The target is mannose-1-phosphate guanylyltransferase (GDP) / mannose-6-phosphate isomerase.

Target sequence: MKKVTKCPWGNFEVLLDAPDHKVKRIVVEPGGCLSLQLHHLRSEHWFIVSGRGIAIVDGKKKSIRAGSSIDIPKKSKHRVQNSFDEVLVFIEVQTGDYCGDDDIERFEDKYGRI

Starting nanobody, numbered sequentially along the chain: EVQLLESGGGEVQPGGSLRLSCAASGFTISTYAMSWYRQAPGKQREWVSTILKVGITAYAESVKGRFTISRDNAKNTLYLQMSSLRAEDTAVYYCATYLRPADSPYEDDLERYWGQGTLVTVKP

Predicted complex (target, then binder):
């Protein structure tokens, strides 16, 4: 059964889930902002499908738009925010020793989840 | 009610050992990642170690090889075995986890829960 997971900032769908890699399609609604977070055991690659936003990786901001890509090493603090009026959609590829969603440490969260 | 109750802190000489415990109630520790954090006076709280629900462990570089995280699922208790203690290990140690609140409308809305902490003092 296909599952879309609702989040305060939008939603995501797991497209592929294996022990050492995972692929998500992530949708960030206008005004949505993912938590500032890191993962101890996985790296991520983001490819922006549509929309615009600001990515932050290790404190450095980058404007992102369709066709942009971002590499996020293990243990790097990262977030994405959509301060624009269109939906932001990106594909996130996770790789590493463990890609479970419980491998997360949050530092800032617009929605109080810290 | 969710509770995390740390114990086992105390004073120890450099090079000594301590075992910290965190008794959990209100949830089953084997279904969530469980973590230890520490906070030295005047410093930010820092991550020490995590055990993931599948049993994989991770450690901050400063403690790797000296600390061992483990759990006893039957006792619903998280442990931190500390050895080769140094003065810089002096801190209040907290156990922590992310849990979904019962009243959350979101499936992936995990909130952070903290214990009260237990003080470890390594004499200079």
């Amino acid at each position: 059964m296909k599952k879309v997971t609702k989040c305060p900032w939008g939603n995501f769908e797991v497209l592929l889930d294996a022990p050492d890699h995972k692929v998500k399609r992530i949708v960030v609604e206008p005004g949505g902002c993912l938590s500032l977070q890191l993962h101890h055991l996985r790296s991520e690659h983001w490819f922006i499908v549509s929309g615009r936003g600001i990515a932050i990786v290790d404190g450095k901001k980058k404007s992102i738009r369709a066709g942009s890509s971002i590499d996020i090493p293990k243990k790097s603090k990262h977030r994405v925010q959509n301060s624009f009026d269109e939906v932001l959609v990106f594909i996130e590829v996770q790789t590493g020793d463990y890609c479970g969603d419980d491998d997360i440490e949050r530092f800032e969260d617009k929605y109080g989840r810290i | 009610e969710v509770q995390l109750l740390e114990s086992g802190g105390g004073e120890v000489q450099p090079g000594g050992s301590l075992r910290l415990s965190c008794a959990a109630s209100g949830f089953t520790i084997s279904t969530y990642a469980m973590s230890w954090y520490r906070q030295a006076p005047g410093k930010q709280r820092e991550w020490v170690s995590t055990i993931l629900k599948v049993g994989i462990t991770a450690y901050a570089e400063s403690v790797k090889g000296r600390f061992t995280i483990s759990r006893d699922n039957a006792k619903n208790t998280l442990y931190l075995q500390m050895s080769s203690l140094r003065a810089e290990d002096t801190a209040v140690y907290y156990c922590a986890t992310y849990l979904r609140p019962a009243d959350s409308p979101y499936e992936d809305d995990l909130e952070r829960y903290w214990g009260q902490g237990t003080l470890v003092t390594v004499k200079p």

All structures and binding outcomes here are computational predictions, and none has been measured.

## Variant 1: D109W

The CDR3 mutation D109W makes predicted binding stronger. The aspartate only grazes target R113, whereas the tryptophan lies against target P8, Y111 and R113. A broad indole suits a surface made of a proline ring, an aromatic ring and a long arginine side chain, so the gain probably comes from covering that patch. Binder L110 loses its backbone hydrogen bond to target R106, apparently an affordable cost. This variant becomes the parent sequence.

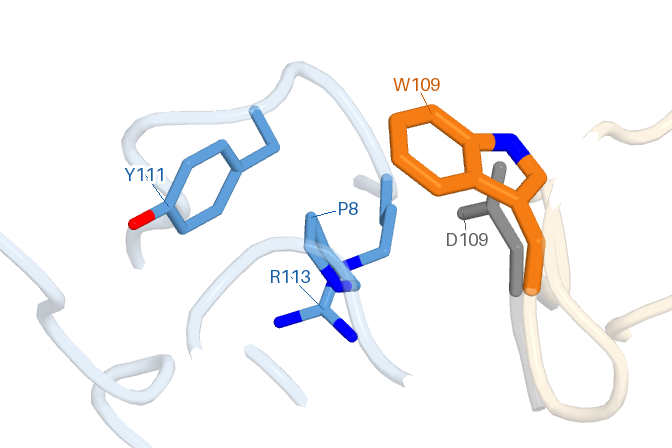
D109W beside target P8, Y111 and R113, with the old side chain in gray, the new one in orange and target residues in blue. The close-ups each come from a single predicted structure, whose polar contacts are dashed; the description keeps to bonds found in a majority of the models.

## Variant 2: A33S, V54S, R112Q

With A33S, V54S and R112Q together, predicted binding is weaker. In CDR1, S33 stays against target D102 and adds a hydrogen bond to its backbone. In CDR2, S54 still meets target Y98, and L52 picks up target L41. In CDR3, Q112 exchanges the arginine's packing against target I114 for a main-chain hydrogen bond with target R113. The new bonds may not repay the loss of nonpolar surface, but no single mutation can be blamed. None is kept.

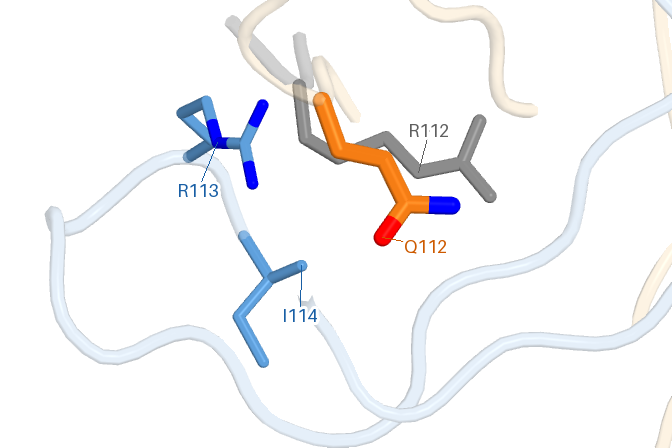
R112Q with target R113 and I114.

## Variant 3: Y106F

Y106F leaves predicted binding essentially unchanged. Phenylalanine at this CDR3 position rests on target K6, C7 and P8 just as tyrosine does. The ring therefore seems to do the work, with little help from the hydroxyl. The parent sequence keeps Y106.

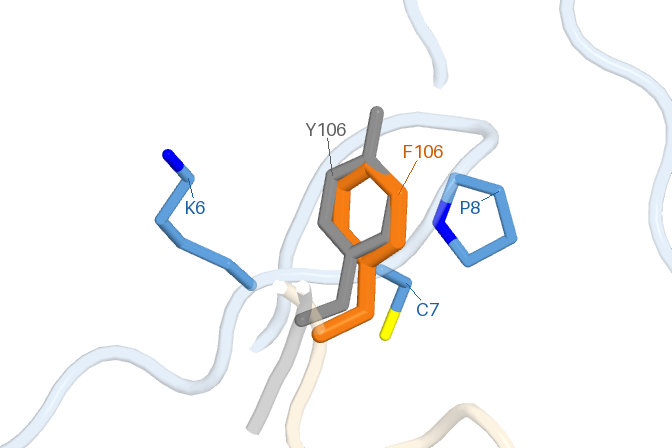
Y106F alongside target K6, C7 and P8.

## Variant 4: Y106P

Predicted binding is much weaker with Y106P. The variant cannot be placed reliably on the target, so there are no new contacts to read. Proline removes the aromatic ring that covers target K6, C7 and P8, and it also restricts the CDR3 backbone. Either effect could be responsible, and the mutation is dropped.

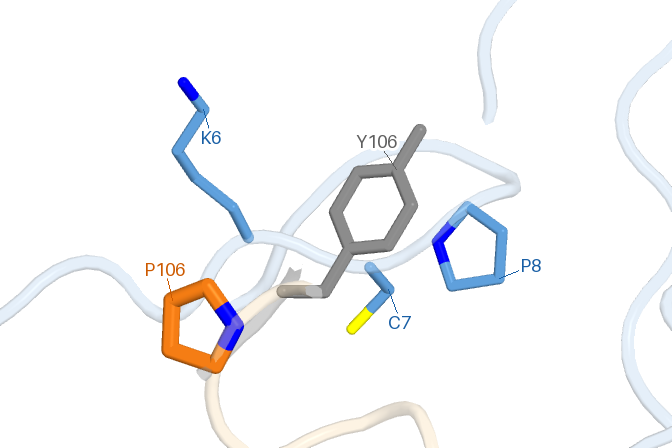
Y106P laid onto the parent sequence's pose, with target K6, C7 and P8.

## Variant 5: A33V

A33V, in CDR1, weakens predicted binding sharply. The alanine methyl sits directly against target D102, and with valine no dependable complex emerges. The likely reading is that the space is too tight for a side chain branched at the beta carbon, although there is no trustworthy structure in which to see a clash. Alanine stays.

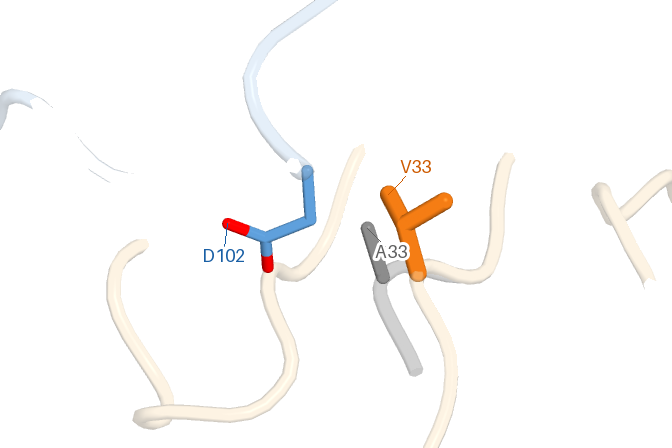
A33V with target D102.

## Variant 6: Y106E

Y106E gives weaker predicted binding. Where tyrosine covers target K6, C7 and P8, glutamate merely brushes the first two. One might expect a carboxylate to pair with the lysine, but no salt bridge appears, which suggests that this stretch offers a surface for a ring more than a partner for a charge. Elsewhere, binder I56 gains contact with target L41 and binder Y37 loses its packing against target E105. The parent sequence is unchanged.

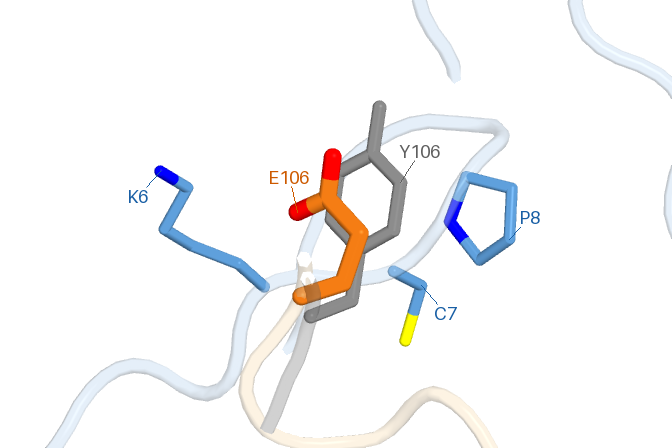
Y106E near target K6, C7 and P8.

## Variant 7: V54P

Predicted binding becomes stronger with V54P in CDR2. Proline leans on target Y98 as valine does, and nearby binder L52 now reaches target L41. Two packing contacts disappear, binder W47 with target E105 and binder Y98 with target I104, so the contacts alone do not explain the gain. Proline rings sit well on aromatic faces, and this one may also steady the loop in a useful shape. P54 joins W109 in the parent sequence.

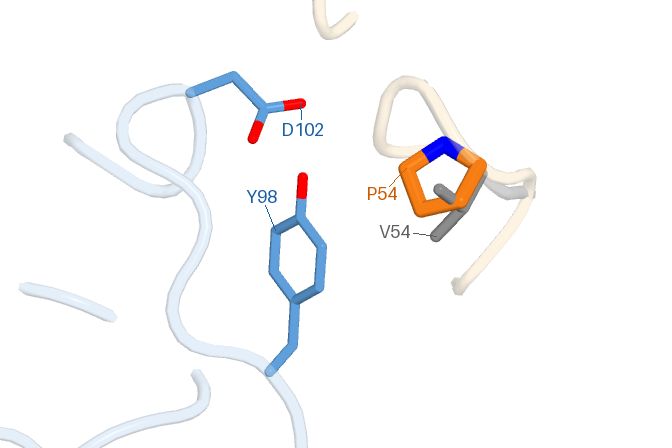
V54P with target Y98 and D102.

## Variant 8: L52I, P54L, E107N

Combining L52I, P54L and E107N makes predicted binding much weaker. Binder L52 spans target L41, Y98, D102 and D103, but isoleucine retains only Y98 and D102. Binder L54 still touches target Y98, without proline's constraint on the loop. In CDR3, N107 gives up the salt bridge to target K3 and hydrogen-bonds to the backbone of target K6. A poorer CDR2 fit is a plausible cause, though this variant cannot separate the three mutations. All are discarded.

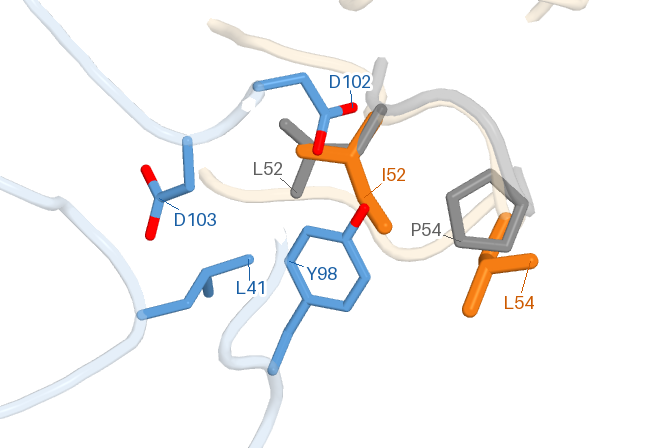
L52I and P54L among target L41, Y98, D102 and D103.

## Variant 9: R112G

R112G weakens predicted binding. Glycine forms a main-chain hydrogen bond with target R113, and binder L110 recovers its backbone bond to target R106, but the arginine's packing against target I114 is gone. Binder D108 also loses both its contact with target C7 and a salt bridge to target R113. The arginine may thus help to position CDR3 as well as covering I114. It remains in the parent sequence.

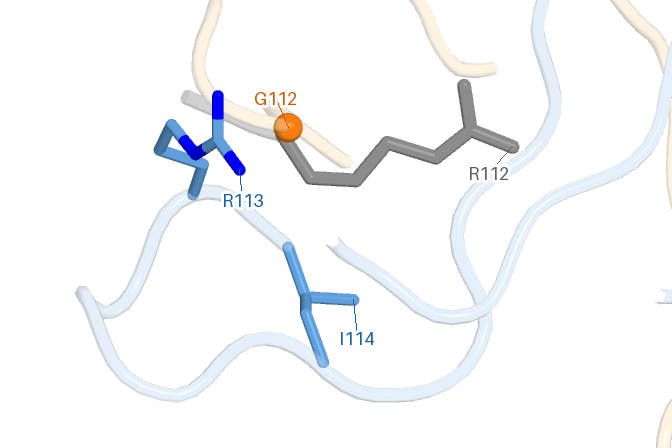
R112G beside target R113 and I114.

## Variant 10: Y98W

Predicted binding is about the same after Y98W in the binder's CDR3. The tyrosine hydrogen-bonds to the backbone of target R106, while tryptophan bonds to the backbone of target I104 and lies against target E105, R106 and I114. Binder R112 leaves I114 for a salt bridge with E105, and binder Y37 loses its packing on that glutamate. The larger ring seems mostly to take over surface its neighbors already use, and it is not carried forward.

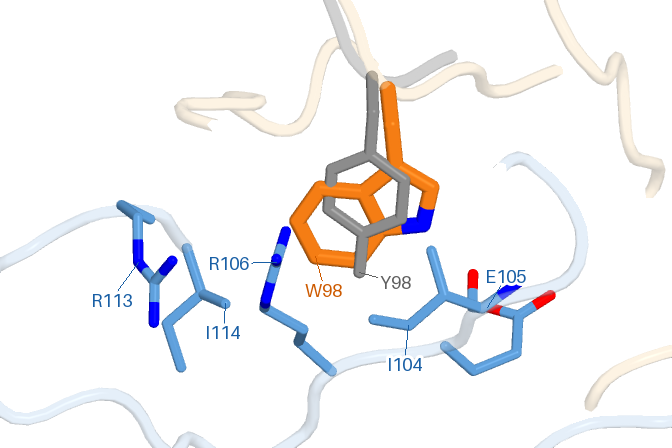
Binder Y98W with target I104, E105, R106, R113 and I114.

## Variant 11: R112W

With R112W, predicted binding is far weaker. No convincing bound arrangement is found, so contacts cannot explain the result. Arginine reaches target I114 with a slender, flexible chain, and a rigid indole may simply not fit the same space. The parent sequence retains R112.

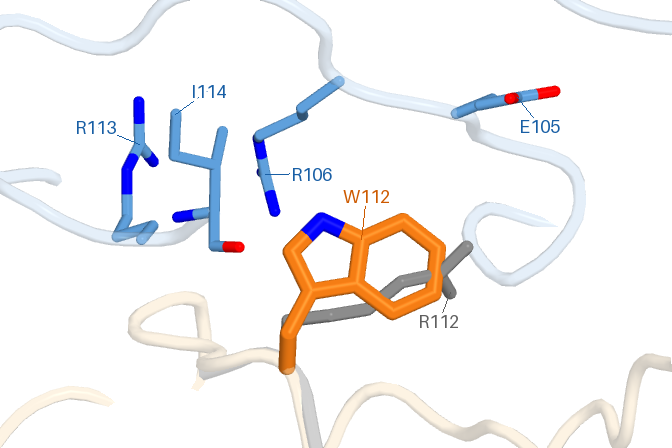
R112W superimposed on the parent sequence's pose, with target E105, R106, R113 and I114.

## Variant 12: A33S, W109D, R112E

A33S, W109D and R112E together cause a large drop in predicted binding. Returning to aspartate at binder position 109 keeps contact with target R113 but uncovers target P8 and Y111. Binder S33 again bonds to the backbone of target D102, E112 keeps target I114 while adding a main-chain bond with R113, and L110 regains its bond to target R106. Given variant 1, losing the tryptophan probably contributes, but the other mutations may share the blame. None is retained.

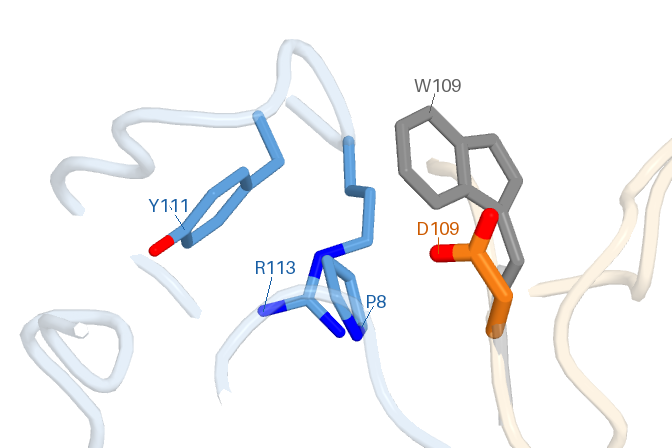
W109D next to target P8, Y111 and R113.

## Variant 13: A33G, Y98M, L110F

Predicted binding is much weaker for A33G, Y98M and L110F in combination. Without its methyl, binder position 33 hardly reaches target D102. Binder M98 settles against target I104 but cannot replace the tyrosine's hydrogen bond to the backbone of target R106. Binder F110, much like the leucine, only skims the target, here at R106, R113 and I114. Two contacts are apparently surrendered for little return, though their separate costs are unknown. The parent sequence stands.

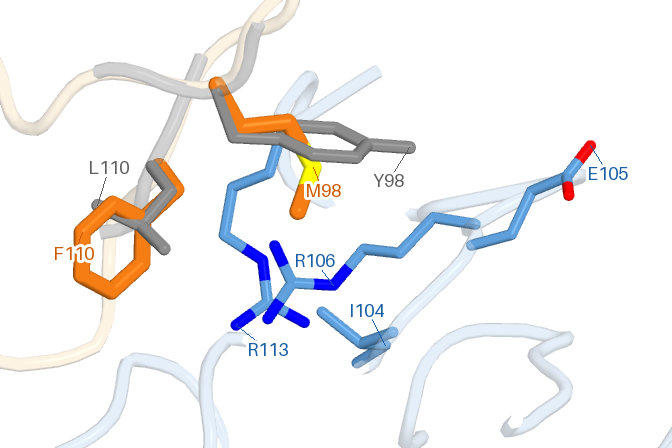
Binder Y98M and L110F with target I104, E105, R106 and R113.

## Variant 14: L52P, Y98V, L110I

The set L52P, Y98V and L110I yields weaker predicted binding. Binder P52 holds target L41 and Y98 but releases D102 and D103. Binder V98 loses the bond to target R106 and touches D102, while I110 meets target I104 and makes a backbone bond to R106.

The surroundings shift too. Binder K53 lets go of target D102, A33 swaps packing for a backbone hydrogen bond to it, and W47 and T50 gain target K75 and L41, respectively. The disturbance around D102 may outweigh these additions, and the variant is set aside.

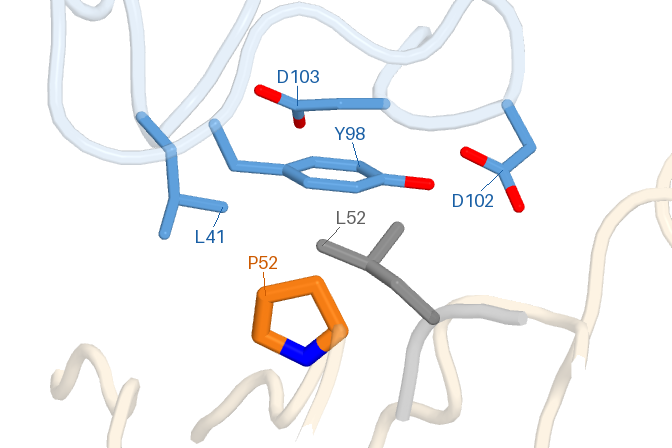
L52P with target L41, Y98, D102 and D103.

## Variant 15: Y106T

Y106T makes predicted binding weaker. Threonine touches target K6 and hydrogen-bonds to its backbone, but does not cover target C7 and P8 as the tyrosine does. Binder D108 gains contact with target T5 while losing its salt bridge to target R113. Of the replacements tried here, only phenylalanine matches tyrosine, which points to a need for aromatic packing. Y106 is kept.

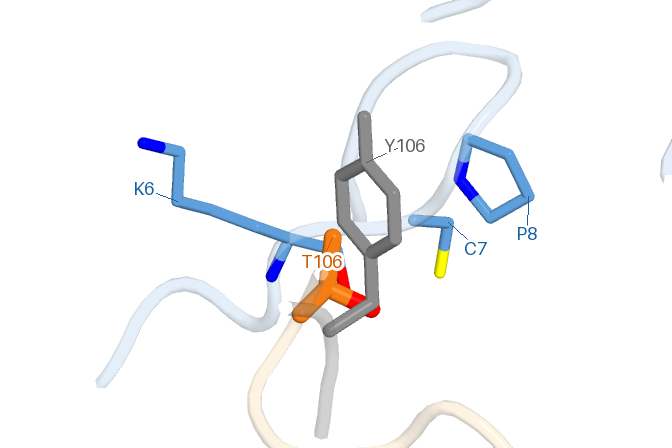
Y106T beside target K6, C7 and P8.

## Variant 16: L52I, I56Y, Y98D

Predicted binding falls steeply with L52I, I56Y and Y98D. The modelled complex is too uncertain to interpret. In the parent sequence, binder L52 and I56 both rest on target Y98, so reshaping one and enlarging the other could spoil that fit. Aspartate at binder position 98 is also probably too short to reach the backbone of target R106. These remain guesses, and none of the mutations is adopted.

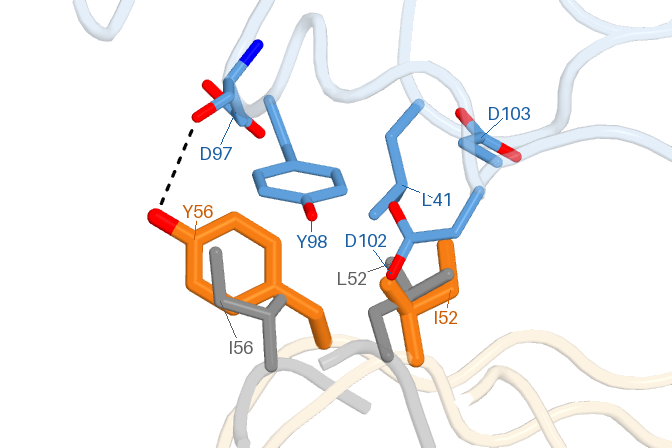
L52I and I56Y with target L41, D97, Y98, D102 and D103.

## Variant 17: L52I

On its own, L52I makes predicted binding much weaker. Isoleucine keeps target Y98 and D103 but loses L41 and D102. Binder A33 and K53 also come away from D102, including the K53 backbone hydrogen bond. New contacts from K53 to target Y98 and from binder A58 to target H40 do not compensate.

Leucine and isoleucine have the same size, so moving the branch toward the backbone appears to upset the fit around D102. This mutation could account for much of the loss in variants 8 and 16. Leucine stays.

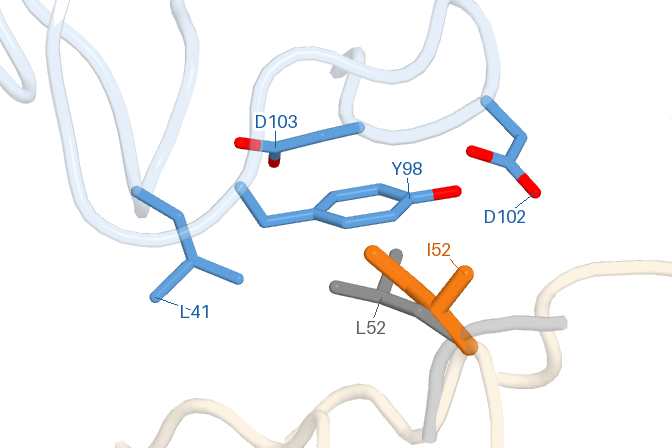
L52I among target L41, Y98, D102 and D103.

## Variant 18: T31S, E107D, E111K

With T31S, E107D and E111K together, predicted binding is stronger. The shorter D107 gives up the salt bridge to target K3, lies against target T5 and K6, and bonds to the K6 backbone through both its main chain and its side chain. Further backbone hydrogen bonds form from binder D108, L110 and R112 to target K6, R106 and R113, respectively.

Binder position 31 has no persistent contact before or after, and K111 only brushes target G112 and R113. Closer seating of CDR3 around D107 is therefore a reasonable explanation, but the mutation is not isolated, and the charge reversal at 111 could matter. All three enter the parent sequence.

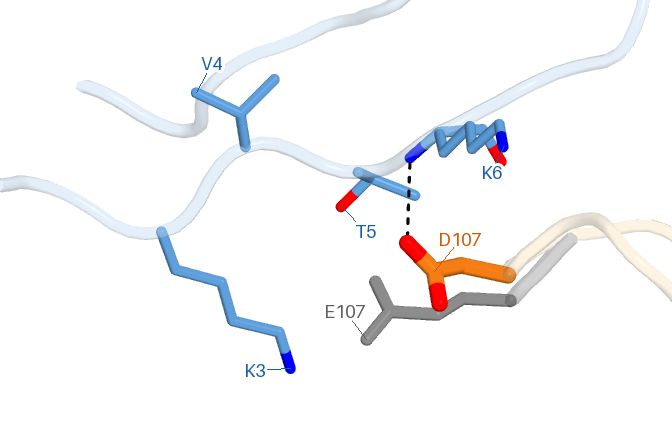
E107D alongside target K3, V4, T5 and K6.

## Variant 19: I56V

I56V makes no appreciable difference to predicted binding. Valine at this CDR2 position still rests on target Y98, although binder L52 loses its contact with target L41. The extra carbon of isoleucine seems to add little, and the parent sequence keeps I56.

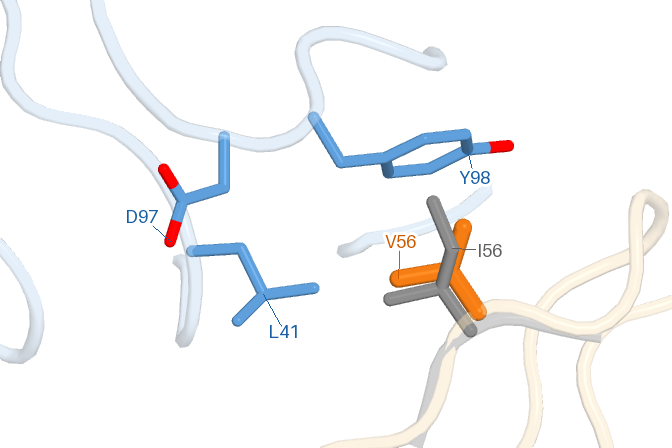
I56V with target L41, D97 and Y98.

## The resulting design

The best design is variant 18, which carries T31S, V54P, E107D, D109W and E111K. Its predicted binding is much stronger than that of the starting nanobody, and its interface is modelled with confidence.

Final sequence: EVQLLESGGGEVQPGGSLRLSCAASGFTISSYAMSWYRQAPGKQREWVSTILKPGITAYAESVKGRFTISRDNAKNTLYLQMSSLRAEDTAVYYCATYLRPADSPYDDWLKRYWGQGTLVTVKP

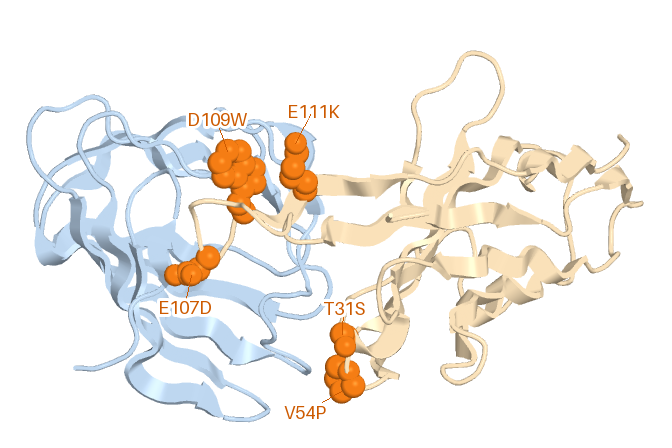
The whole final complex, with the target in pale blue, the binder in pale orange and the side chains that differ from the start as orange spheres.

## What this target wants from a binder

Around target L41, Y98, D102 and D103, the predictions favor a precise fit from CDR1 and CDR2. That means alanine at binder position 33, leucine at 52 and proline at 54, with the K53 backbone bonded to target D102. Either isoleucine or valine serves at 56. The binder's framework adds Y37 against target E105 and W47 against target H40, though neither is varied here.

In CDR3, they favor an aromatic ring at 106 over target K6, C7 and P8, and tyrosine or tryptophan at 98 near target R106. Arginine is preferred at 112, against target I114, and tryptophan at 109, although in the final complex it retains only its packing on target R113. Aspartate at 107, tested only alongside S31 and K111, goes with a loop hydrogen-bonded to the target's backbone, while binder D108 pairs with target R113.

The changes to avoid are beta-branched residues at 33 or 52, loss of the aromatic ring at 106, and glycine or tryptophan at 112. Several variants gain a hydrogen bond while giving up packing and still have weaker predicted binding, so new polar contacts look most useful when the existing fit is preserved.